The starting design was a 79-residue minibinder that rested mainly through its second helix on the target, a thermonuclease family protein from Alphaproteobacteria. Every structure and binding outcome described here was predicted by computation, not measured.

Target sequence: MTRHLPFLALAACTPAPPAMAQAEPLADCRITDGDTIRCGDERIRLLGIDAPELPGHCRQGRDCVEGDPYASTETLRRAMQGRLTIARAGTDRYGRTLAVVYADGVNLSCAQIEAGQAEYVERWDNGGMVARDCPGVR

Starting design: QPPVTLESMRRAFERIIEEARAALRTANLEQRRQLYQVIREARRAFYDYKRSQANGGTITDAQMRARRDRIERDAAAAQ

Binder residues Arg21, on helix 1, and Tyr36, on helix 2, met the target loop spanning Glu66 to Asp68. Further along helix 2, Arg40 and Arg44 faced the end of a target helix at Ala115, with Arg43 bridging from the loop to target Glu119. Binder Tyr47 and Lys50 reached the target's C-terminal segment around Gly136. This design served as the first lead.

Mutant Arg43Tyr/Lys50Leu changed two helix 2 residues. Arg43 had formed a salt bridge with target Glu119 and a hydrogen bond to the Glu66 backbone, and Lys50 had bonded to the backbone of target Gly136. The pair was computed to be strongly unfavorable, and no reliable complex emerged. Losing two positively charged hydrogen-bond donors was a plausible cause, though their effects could not be separated.

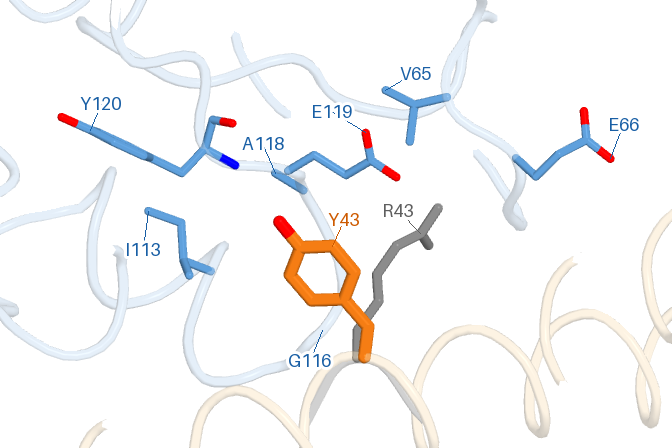
Arg43Tyr near target Glu66, Gly116 and Glu119, with the old side chain gray, the new one orange and target residues blue. These views use one predicted model apiece and draw its polar contacts as dashes; only those that persist from model to model count as bonds in the text.

In Tyr36His/Arg44Met, also on helix 2, the original tyrosine had lain against target Gly67 and Asp68, and the arginine against Ala115. This was computed to be highly unfavorable, with no dependable placement of the binder. Histidine may have covered the loop too sparsely, or methionine may have lacked a useful charge.

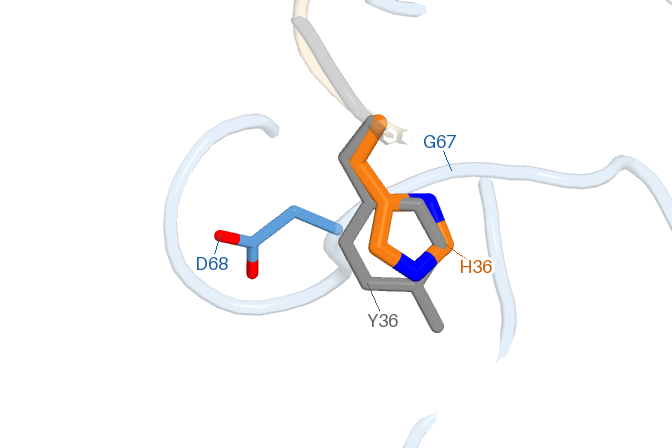
Tyr36His beside target Gly67 and Asp68.

Arg21Glu/Arg40Tyr replaced one arginine that touched target Glu66 and another that bonded to the Ala115 backbone and rested on Gly116. The result was computed to be very unfavorable, and the binding mode became uncertain. Glu21 could have repelled target Glu66, and a rigid ring at 40 could have fitted poorly.

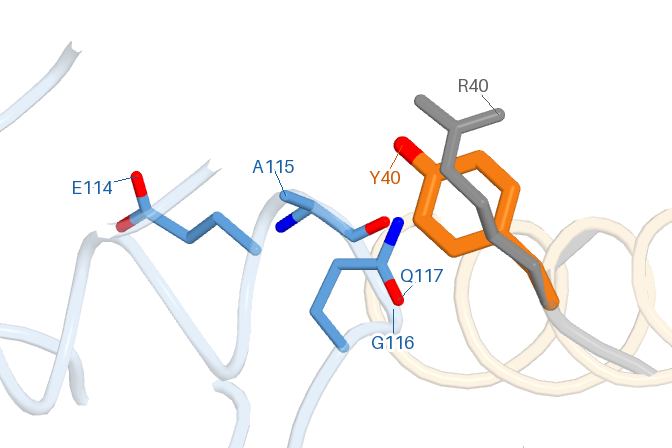
Arg40Tyr near target Ala115, Gly116 and Gln117.

Ile39Phe/Asn55Gln altered two helix 2 positions, of which Ile39 only grazed target Glu66 and Asn55 had no lasting contact. The combination was computed to be favorable and became the current lead. Phe39 packed against target Glu66, and Gln55 reached target Pro135. Binder Arg43 exchanged its packing on Gly116 for a hydrogen bond to that residue's backbone. Both new side chains were larger and may have closed gaps, but neither was tested alone.

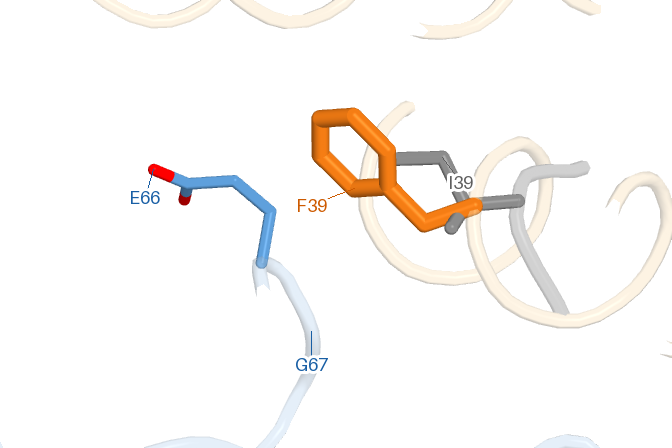
Ile39Phe beside target Glu66 and Gly67.

Arg40Ala removed the side chain that bonded to target Ala115 and leaned on Gly116. It was computed to be neutral, so the lead stayed. Ala40 merely brushed target residues 115 to 117, suggesting that the arginine's hydrogen bond contributed little.

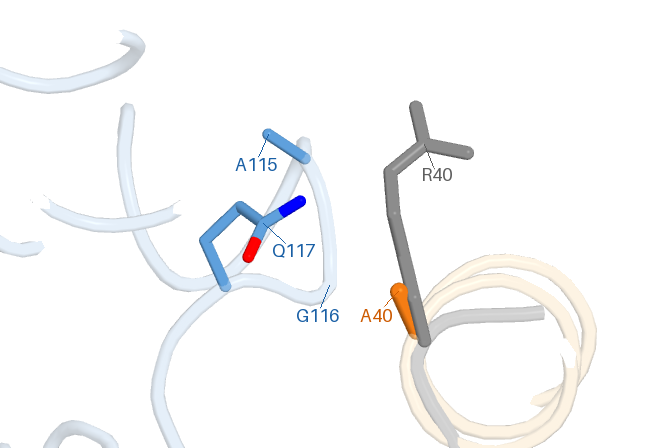
Arg40Ala facing target Ala115, Gly116 and Gln117.

Ala76Arg fell on helix 3, where the alanine had no regular contact with the target. Its computed effect was negligible, and it was not kept. The arginine made no regular contact either, which probably explained the indifference.

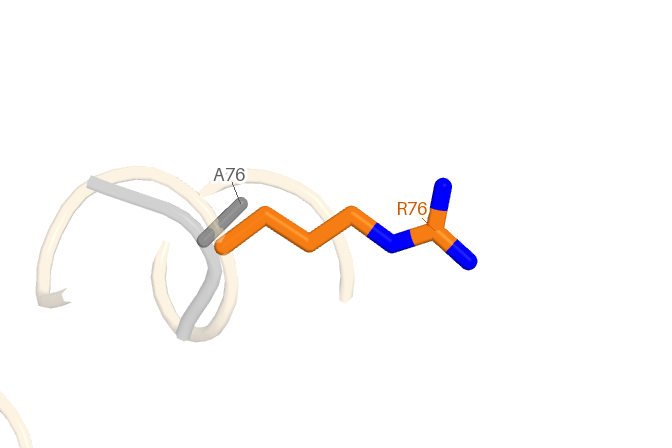
Ala76Arg, with no target residue near enough to show.

Lys50Tyr exchanged the lysine that touched target Gly136 and bonded to its backbone. This substitution was computed to be markedly unfavorable. The binder adopted another pose, with Tyr50 against target Pro55. A lysine's flexible, charged tip suits exposed backbone carbonyls, and a stiff phenol presumably could not do the same job.

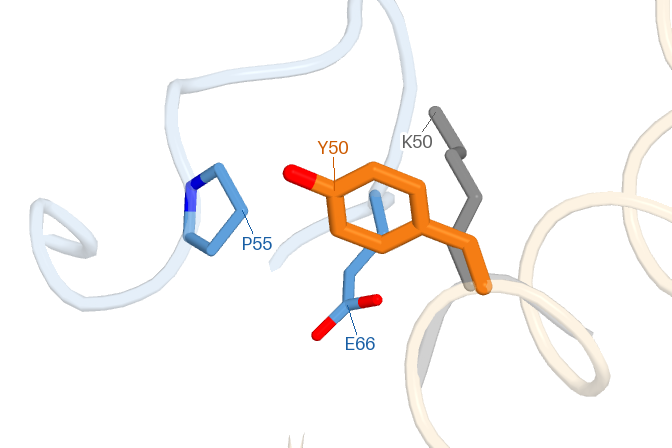
Lys50Tyr with target Pro55 and Glu66.

Ala75Leu enlarged a helix 3 residue that had no persistent contact with the target. It was computed to be favorable and joined Phe39 and Gln55 in the current lead. Leu75 also stayed off the target, yet binder Tyr47 gained contact with target Cys134, and binder Arg51 formed a salt bridge with target Glu114. Leucine may have firmed up the binder's own helical packing, but its contacts did not explain the gain.

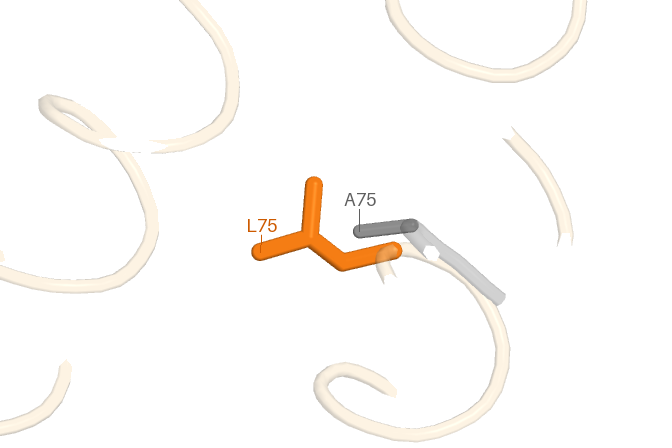
Ala75Leu, with no target residue within drawing range.

In Tyr47Phe/Ala54Arg, both on helix 2, the tyrosine had packed against target Ile113, Glu114, Cys134, Gly136 and Val137 and had hydrogen-bonded to Glu114. Ala54 had no consistent partner. Together the substitutions were computed to be strongly unfavorable. The binder shifted, placing Phe47 on target Glu66 and Gly67 and pairing Arg54 with Glu66. That new salt bridge may have encouraged a competing arrangement.

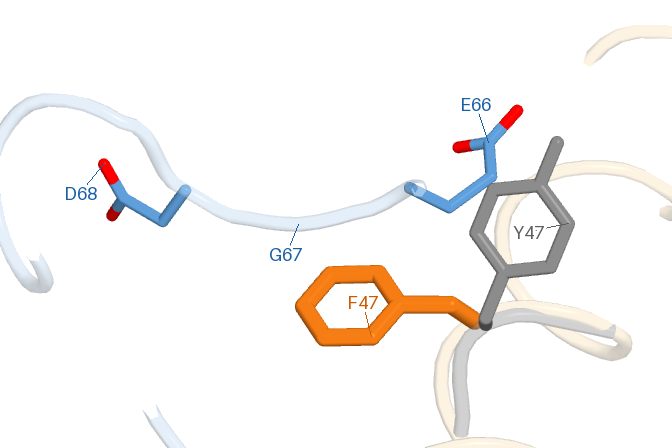
Tyr47Phe near target Glu66, Gly67 and Asp68.

Arg40Tyr, now on its own, again replaced the arginine at target Ala115 and Gly116. The computed outcome was severely unfavorable. Tyr40 leaned on target Gln117, while binder Arg43 and Arg44 lost a hydrogen bond and a packing contact, respectively, with Gly116. Since alanine had been tolerated, the ring's bulk seemed a likelier cause than the missing arginine. It might also have sufficed to explain the Arg21Glu/Arg40Tyr result.

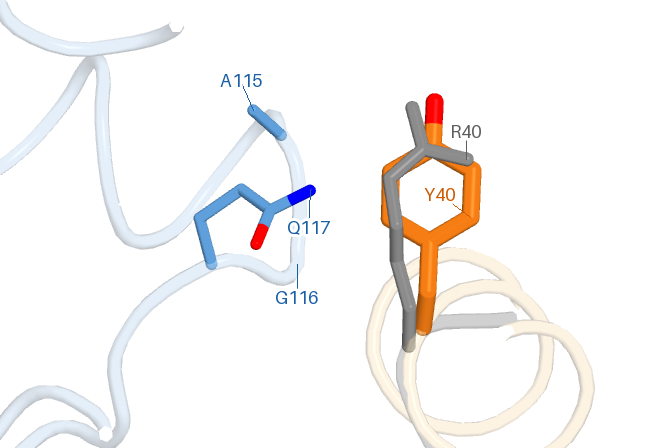
Arg40Tyr beside target Ala115, Gly116 and Gln117.

Arg21Phe/Phe39Met changed two residues at target Glu66, where Arg21 by now made a salt bridge and Phe39 provided packing. This mutant was computed to be far less favorable than the lead, and it found no trustworthy pose. Removing both a countercharge and a flat packing surface probably loosened the hold on the loop, with each one's share unknown.

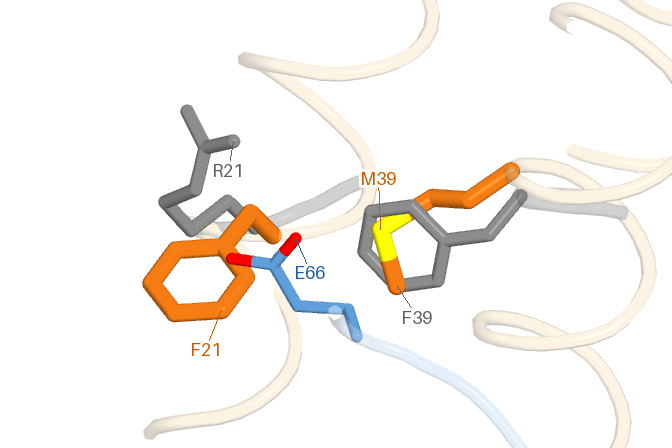
Arg21Phe and Phe39Met around target Glu66.

Arg40Ala was then applied to the Leu75 lead, in which Arg40 still met target Ala115 and Gly116. Once more it was computed to be neutral and was not adopted. Ala40 skimmed target Gly116 and Gln117, binder Arg44 lost its contact with Gly116, and binder Lys50 lost its bond to the Val137 backbone. Those contacts appeared dispensable.

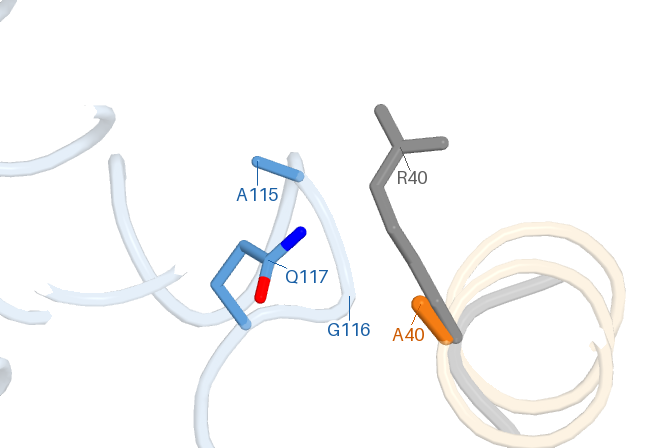
Arg40Ala near target Ala115, Gly116 and Gln117.

Lys50Tyr was also revisited in this lead, whose lysine bonded to the backbones of both target Gly136 and Val137. It was computed to be highly unfavorable. The pose changed and Tyr50 had no stable partner, again suggesting that lysine helped fix the binder at the target's C-terminal segment.

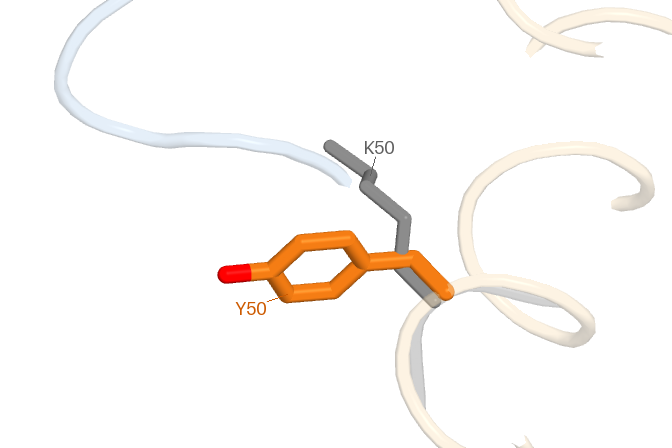
Lys50Tyr, with no target residue close enough to appear.

Phe39Tyr/Lys50Gly added a hydroxyl to the ring on target Glu66 and removed the side chain bonded to Gly136 and Val137. The computed effect was very unfavorable, leaving no credible complex. Glycine offers no side-chain donor and tends to weaken helices, so it could have been responsible, but Tyr39 was never assessed separately.

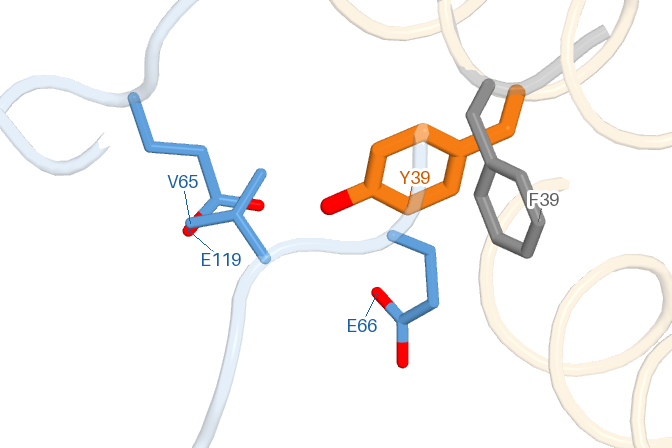
Phe39Tyr near target Val65, Glu66 and Glu119.

Tyr36Lys replaced the ring lying over target Gly67 and Asp68. It was computed to be sharply unfavorable, and the binder had no well-defined placement. Although lysine could in principle pair with Asp68, the loop seemed to need a broad ring over its exposed glycine backbone, consistent with the earlier mutant carrying the smaller histidine.

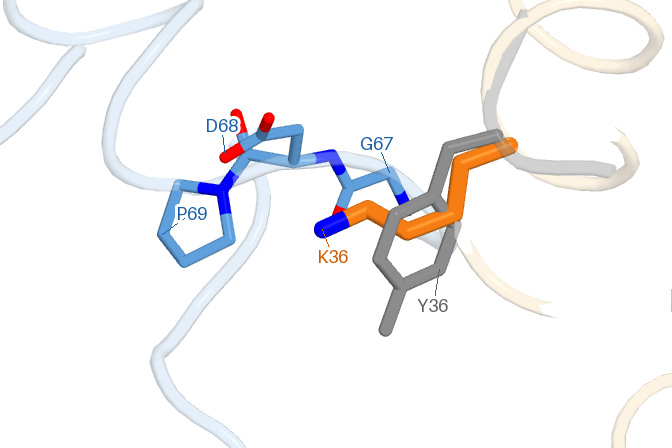
Tyr36Lys beside target Gly67, Asp68 and Pro69.

Tyr47Phe alone removed the hydroxyl from the residue that bonded to target Glu114 and packed between Ile113 and the C-terminal segment. It was computed to be essentially neutral, and the lead was retained. Phe47 lost the hydrogen bond and the Val137 contact but kept target Ile113, Glu114, Cys134 and Gly136, while binder Arg51 gained contact with Pro135. The ring therefore seemed to matter more than the hydroxyl, implicating Arg54, alone or in combination, in the earlier shift.

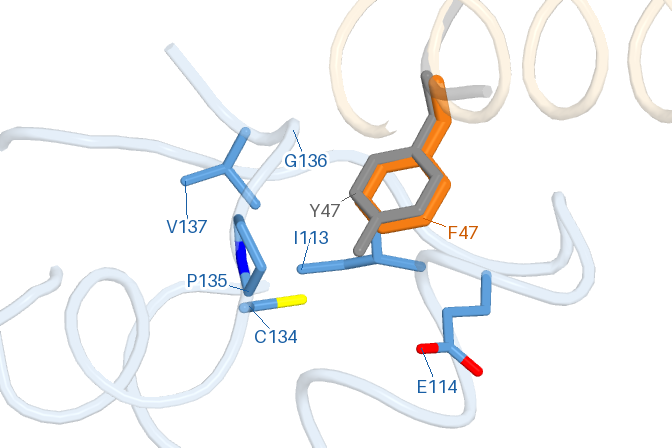
Tyr47Phe among target Ile113, Glu114 and Cys134 to Val137.

The best design overall was Ile39Phe/Asn55Gln/Ala75Leu. It was computed to be more favorable than the start and had a confidently predicted interface.

Final design: QPPVTLESMRRAFERIIEEARAALRTANLEQRRQLYQVFREARRAFYDYKRSQAQGGTITDAQMRARRDRIERDLAAAQ

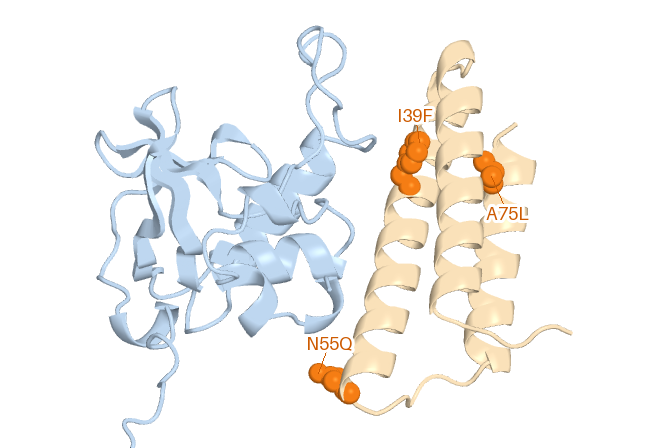
The final complex, with the target pale blue, the binder pale orange and the side chains that differ from the start shown as orange spheres.

For this target, the predictions favored a helix held at both the Glu66 loop and the C-terminal segment. At the loop, they favored tyrosine at binder position 36 over target Gly67 and Asp68, with Arg21, Leu24 and Phe39 gathered around Glu66 and Arg43 bonding to the Glu66 and Gly116 backbones. Evidence for positions 21, 39, 43 and 44 came only from paired substitutions, and position 24 was never varied. At the other end, the preferred binder residues were tyrosine or phenylalanine at 47 and lysine at 50 for the target backbone, with Arg51 pairing with target Glu114. Position 40 accepted arginine or alanine, and leucine at 75 helped from outside the interface. The predictions argued against tyrosine at 40 or 50, lysine at 36, and Arg54 combined with Phe47.